# Design review: a nanobody against a putative bacterial pterin-4-alpha-carbinolamine dehydratase

The binder covers a mostly helical stretch near the N-terminus of this putative dehydratase, where acidic side chains lie among leucines. All structures and binding outcomes here are computed, not measured.

Target sequence: MDKLSKPAILENLDLLEKGWTYSDEFIQKEFIFKDFVQAFSFMTAIASEAEKMNHHPNWENVYNKVNIALNTHDVGGVSLKDFELATHIDLIAKNYTN

Starting nanobody: EVQLVESGGGLVQAGGSLRLSCAASGRIDGRWVMGWFRQAPGKERTFVARITLRRGTTYYADSVKGRFTISRDNAKNTVYLQMNSLKPEDTAIYYCAARKIEVDPDYWAYWGQGTQVTVSS

Backbone model:
Amino acid sequence: MDKLSKPAILENLDLLEKGWTYSDEFIQKEFIFKDFVQAFSFMTAIASEAEKMNHHPNWENVYNKVNIALNTHDVGGVSLKDFELATHIDLIAKNYTN
Amino acid sequence: EVQLVESGGGLVQAGGSLRLSCAASGRIDGRWVMGWFRQAPGKERTFVARITLRRGTTYYADSVKGRFTISRDNAKNTVYLQMNSLKPEDTAIYYCAARKIEVDPDYWAYWGQGTQVTVSS
Repeated sequence: MDKLSKPAILENLDLLEKGWTYSDEFIQKEFIFKDFVQAFSFMTAIASEAEKMNHHPNWENVYNKVNIALNTHDVGGVSLKDFELATHIDLIAKNYTN
Repeated sequence: EVQLVESGGGLVQAGGSLRLSCAASGRIDGRWVMGWFRQAPGKERTFVARITLRRGTTYYADSVKGRFTISRDNAKNTVYLQMNSLKPEDTAIYYCAARKIEVDPDYWAYWGQGTQVTVSS
């Protein structure tokens, strides 16, 4: 598992849905839902995928907003594993409407 | 397999412009990056510019920012390098290259034959 350079990270962001950004050794995206129940359901679905991958987000939730930040502690930065999880997160998000 | 064919090189006076083209054939899609490198006589090949094929995100070497523009035409599987305000130090063989985004960005799997650009003072 290799830490990605900034140029490689910026290229891989091209493969994700819009809204993902890179700063401070994390890729991040804010998701906004109809209400708290949908936001929590979204997080619960991600938790299942994160557990399967043994790769977990650094995230926070305030009411209907979920901010998700991903990196890979073992390499001290962003790896392709973060992009794999981000892809799953984007797919899960498509099941929700605002 | 991917094949790359450059065209558009030539002799131009300093301050002039040229447009290079690189036509790609084979299996290339939106998960790929195409780019340009150059090699001046007696020097190592160096990065010039690259573009992602899905969204067209561009990246430039500092030495060419503001003067060179990379663009793409996905319908033709072709990328272009518009070179403006050319300087004698831009004289080099220009190579088109391609790779997938998900590989090491320093490893470019496919290369064209090169096209000579000569900028006279």

Residues are numbered sequentially along each chain, not by an antibody scheme. Every replacement is in the binder and is compared with the working design, the best so far.

Trial 1. R99G, placed in the starting design, shifts predicted binding very unfavorably. Arg99 in CDR3 forms a salt bridge with the target's Glu11, and with glycine the binder has no reliable placement. The lost charge pairing probably matters, though added loop flexibility may contribute.

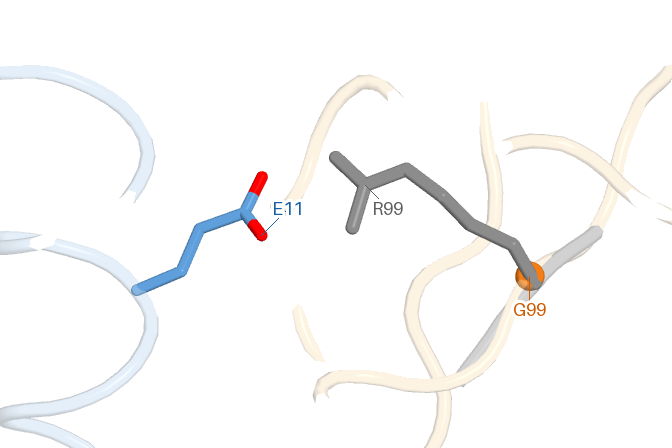
R99G laid onto the earlier pose beside target Glu11, with the old side chain gray, the new one orange and target residues blue. Only one of the repeated predictions is pictured each time, with dashes for its possible hydrogen bonds; the text follows the consensus of the predictions, so the two can differ.

Trial 2. With R54H and E102Y, the working design is a much weaker predicted binder. Arg54 in CDR2 hydrogen-bonds to the target backbone at Asp14 and Leu15, while Glu102 in CDR3 only grazes the target. The variant's placement is uncertain. Histidine may be too short to keep those bonds, but either replacement could be responsible.

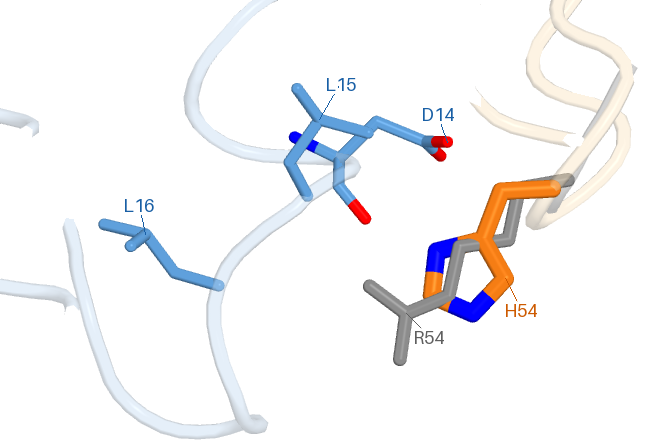
R54H beside target Asp14, Leu15 and Leu16.

Trial 3. The expected effect of R50K with I101S on affinity is strongly detrimental. Arg50 in CDR2 pairs with the target's Glu11, and Ile101 in CDR3 rests against its Glu11, Asn12 and Leu15. No convincing complex emerges. Lysine keeps the charge whereas serine gives up nonpolar bulk, making I101S a plausible but unproven cause.

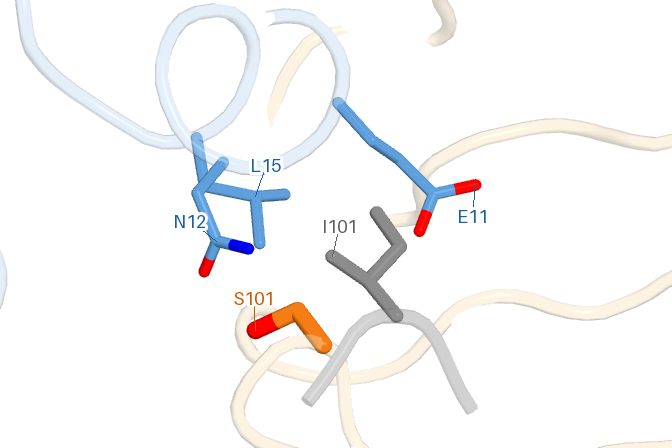
I101S beside target Glu11, Asn12 and Leu15.

Trial 4. The R50V variant is predicted to bind about as well and is not adopted. Valine loses the salt bridge and only brushes the target's Glu11, but the binder's Val33 now leans on that residue. Its Tyr59 trades packing against target Leu10 and Glu11 for Pro7. This salt bridge appears dispensable, perhaps because neighbors compensate.

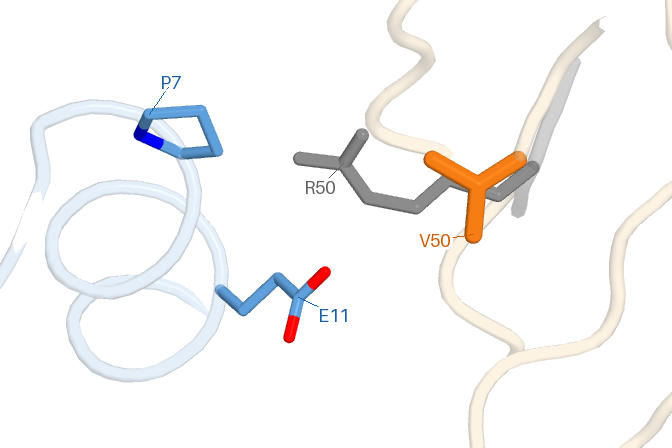
R50V with target Pro7 and Glu11.

Trial 5. If the binder undergoes R55K and P105W, its complex is expected to form about as readily. Lys55 in CDR2 keeps most of arginine's contacts with target Asp14 and Leu16, losing the bond to Asp14's backbone. Trp105 in CDR3 still lies against target Ala8 and adds a hydrogen bond to Ser5. Loss and gain may cancel, and neither replacement is kept.

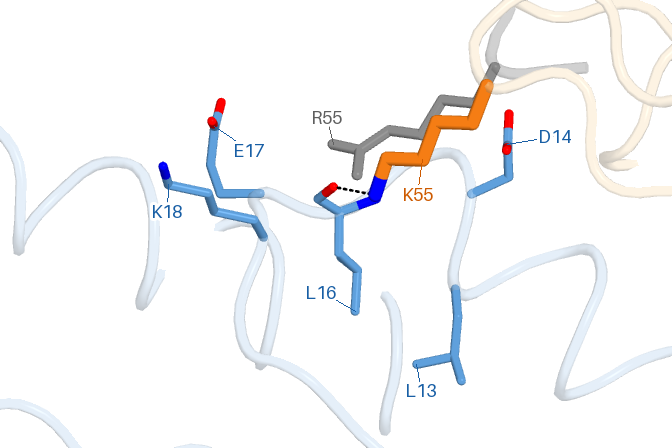
R55K beside target residues including Asp14 and Leu16.

Trial 6. For the R50M and R55N variant, predicted affinity declines sharply. The old arginines engage the target's Glu11 and its backbone at Asp14 and Leu16, and the variant finds no dependable pose. Since position 50 tolerates valine, suspicion falls on the short, neutral Asn55, although methionine is not cleared.

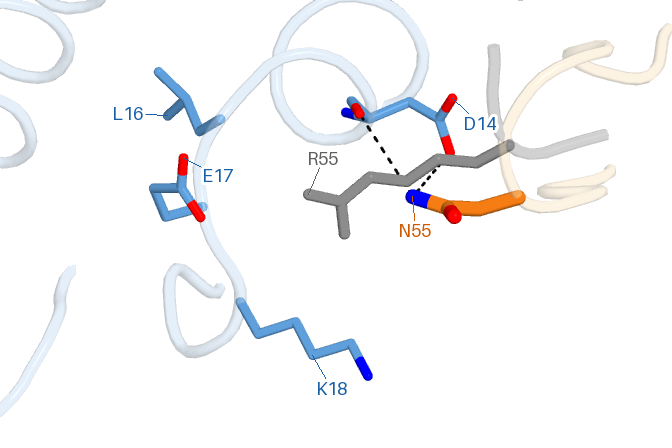
R55N beside target Asp14, Leu16, Glu17 and Lys18.

Trial 7. Y59L with R99N shifts modelled binding far in the unfavorable direction. Tyr59 in CDR2 covers target Leu10 and Glu11 and hydrogen-bonds to the latter's backbone. Leucine lacks its ring and hydroxyl, asparagine lacks Arg99's charge, and the pose becomes unreliable. Given trial 1, losing Arg99 may be enough.

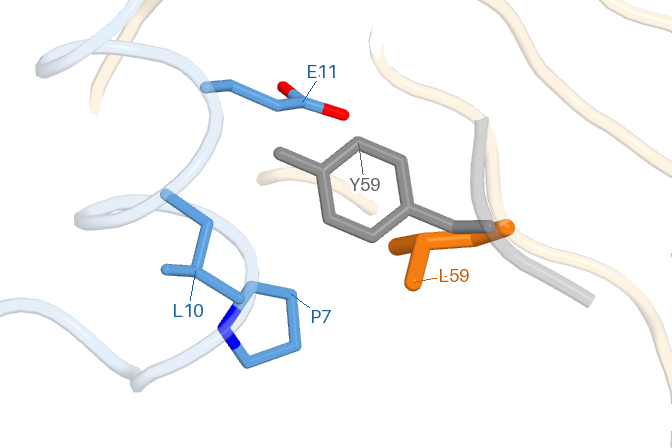
Y59L beside target Pro7, Leu10 and Glu11.

Trial 8. Carrying T57F and P105S, the design is a weaker predicted binder. Thr57 in CDR2 hydrogen-bonds to target Asp14, and Pro105 sits against target Ala8. The variant cannot be placed with confidence. Phenylalanine may crowd the aspartate, or serine may suit the nonpolar contact poorly.

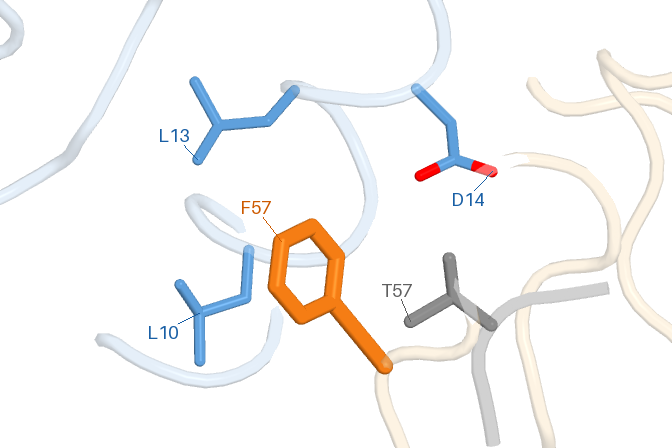
T57F beside target Leu10, Leu13 and Asp14.

Trial 9. The predicted effect of T57A with P105V is beneficial, and this becomes the working design. Ala57 gives up the hydrogen bond to target Asp14, while Val105 reaches target Pro7 as well as Ala8. The binder's Glu102 gains a backbone hydrogen bond to target Asn12, and its Tyr59 stops packing against Glu11. Broader nonpolar contact may explain the gain, but neither replacement is tested alone.

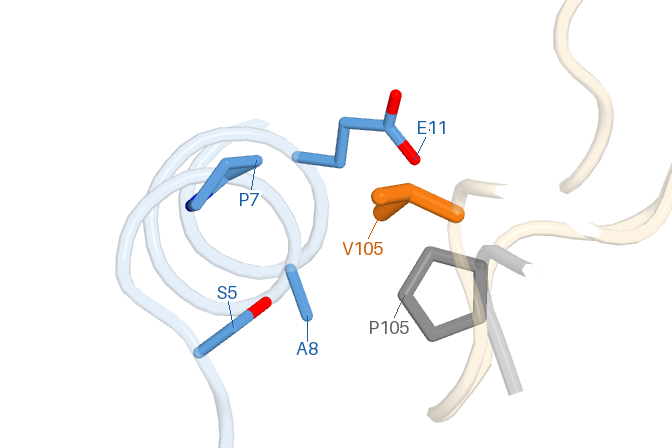
P105V beside target Ser5, Pro7, Ala8 and Glu11.

Trial 10. The R54Y and R99S variant is expected to bind far worse. In the working design, Arg54 bonds to the target backbone from Asp14 to Leu16 and pairs with Glu17, while Arg99 pairs with Glu11. No trustworthy pose remains, plausibly because both replacements remove positive charge from an acidic site.

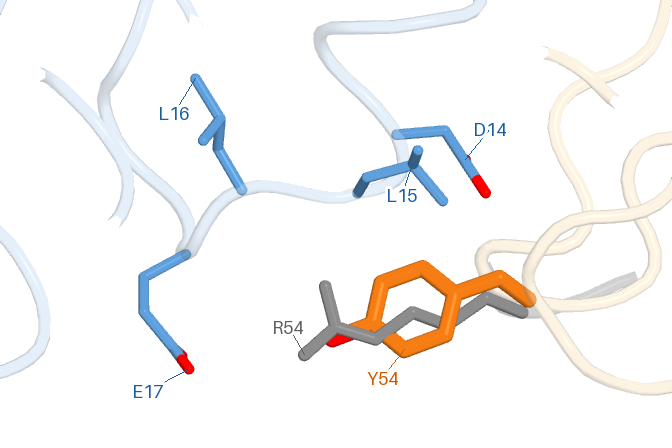
R54Y laid onto the earlier pose beside target Asp14, Leu15, Leu16 and Glu17.

Trial 11. With G30L and A109P, the complex is predicted to form more readily, and both are carried forward. Position 30 in CDR1 only skims target Leu15 before and after, and position 109 in CDR3 has no lasting target contact. The contacts do not explain the gain, though both replacements could restrict loop motion.

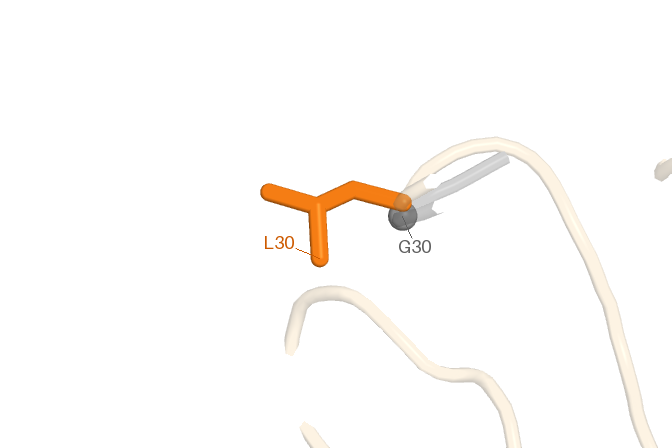
G30L, with no target residue close enough to be drawn.

Trial 12. For R99Y with I101V, computed affinity falls steeply. Tyrosine cannot reproduce Arg99's salt bridge to target Glu11, and valine offers less bulk than Ile101 against target Asn12 and Leu15. The binding mode is unresolved, as with the earlier replacements of Arg99, so valine's own effect is unknown.

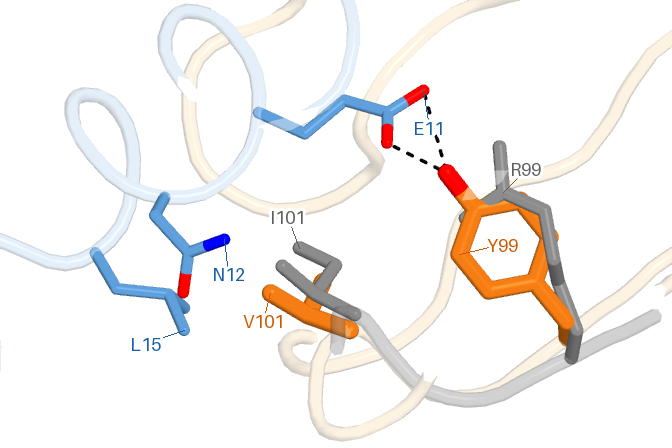
I101V and R99Y beside target Glu11, Asn12 and Leu15.

Trial 13. Y59W, placed in the working design, shifts predicted binding favorably and is kept. By now Tyr59 has no steady contact with the target, whereas tryptophan lies against its Leu10 and Glu11. The larger ring probably spans a gap that tyrosine leaves open.

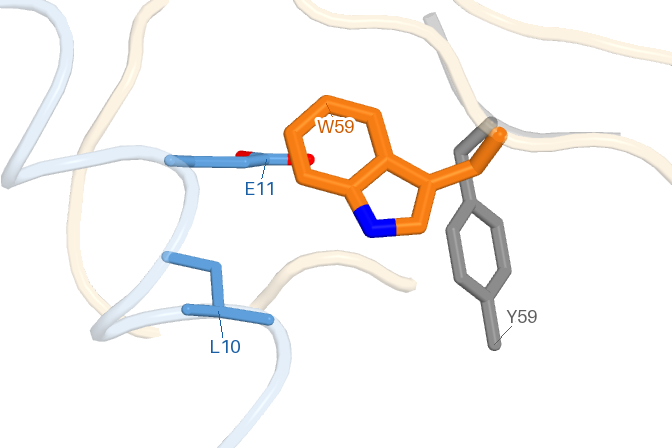
Y59W beside target Leu10 and Glu11.

Trial 14. Combining R50K and T52N gives a much weaker predicted binder. Arg50 pairs with target Glu11, and Thr52 in CDR2 both touches and hydrogen-bonds to target Asp14. The variant has no well-defined pose. Asparagine may fit Asp14 poorly, but lysine also features in trial 3 and cannot be excused.

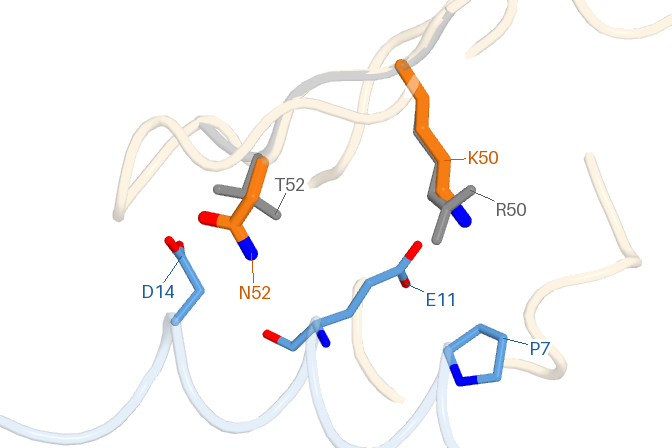
T52N and R50K laid onto the earlier pose beside target Pro7, Glu11 and Asp14.

Trial 15. The modelled effect of I101T on affinity is strongly detrimental. Threonine keeps contact with target Leu15 but loses Glu11 and Asn12. The binder's Glu102 loses its backbone bond to Asn12, and new contact between its Thr52 and Glu11 does not compensate. Isoleucine's nonpolar bulk probably helps seat CDR3, consistent with trials 3 and 12.

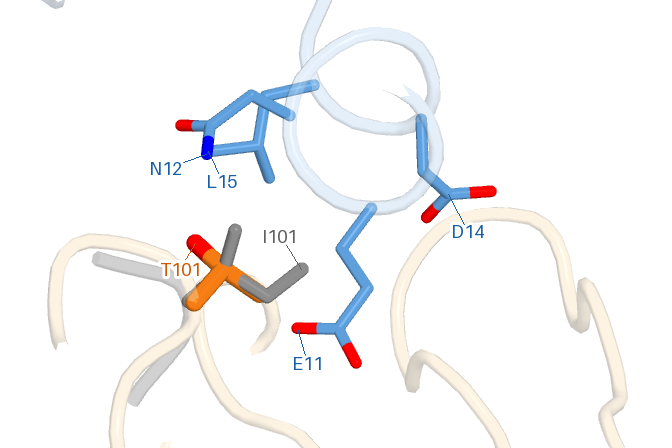
I101T beside target Glu11, Asn12, Asp14 and Leu15.

Trial 16. The R31F variant is predicted to bind far worse. Both arginine and phenylalanine at this CDR1 position rest against target Leu15, so the contacts do not account for the drop. Losing positive charge near an acidic surface is one possibility.

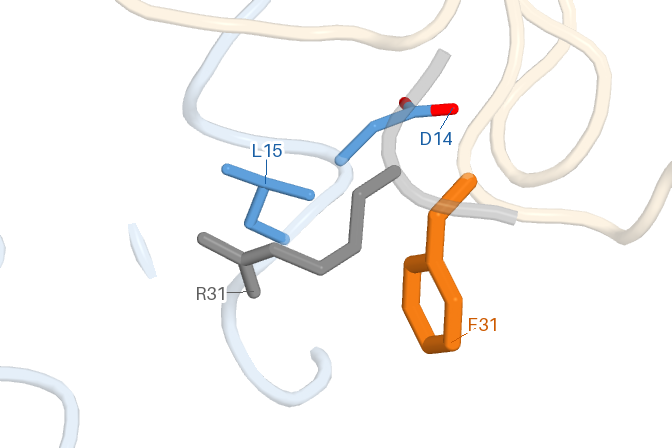
R31F beside target Asp14 and Leu15.

The best design comes from trial 13 and carries G30L, T57A, Y59W, P105V and A109P. It is predicted to bind far better than the start, with a confidently modelled interface.

Final sequence: EVQLVESGGGLVQAGGSLRLSCAASGRIDLRWVMGWFRQAPGKERTFVARITLRRGATWYADSVKGRFTISRDNAKNTVYLQMNSLKPEDTAIYYCAARKIEVDVDYWPYWGQGTQVTVSS

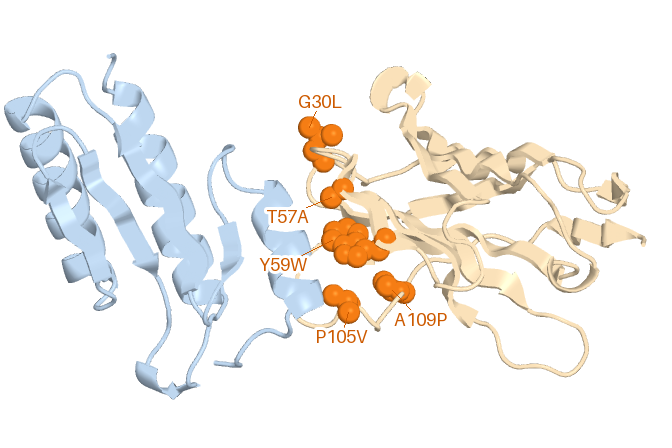
The final complex, with the target pale blue, the binder pale orange and side chains that differ from the start as orange spheres.

The predictions favor a binder that meets this target's acidic residues with arginines and covers the surface between them with nonpolar side chains. Single replacements give the clearest guidance: keep Arg99 against target Glu11, Ile101 across Glu11, Asn12 and Leu15, and Arg31 beside Leu15, and use tryptophan at 59 over Leu10 and Glu11.

Paired replacements more tentatively support Thr52 at target Asp14, Arg54 reaching the backbone and Glu17, and a long basic side chain at 55. They also support alanine at 57 with valine at 105 over target Pro7 and Ala8, and Leu30 with Pro109. The binder's Val103, never varied, adds contact with target Leu4 and Leu80. Position 50 tolerates valine despite the lost salt bridge. The predictions argue against removing Arg99, making 101 smaller and polar, or putting phenylalanine at 31.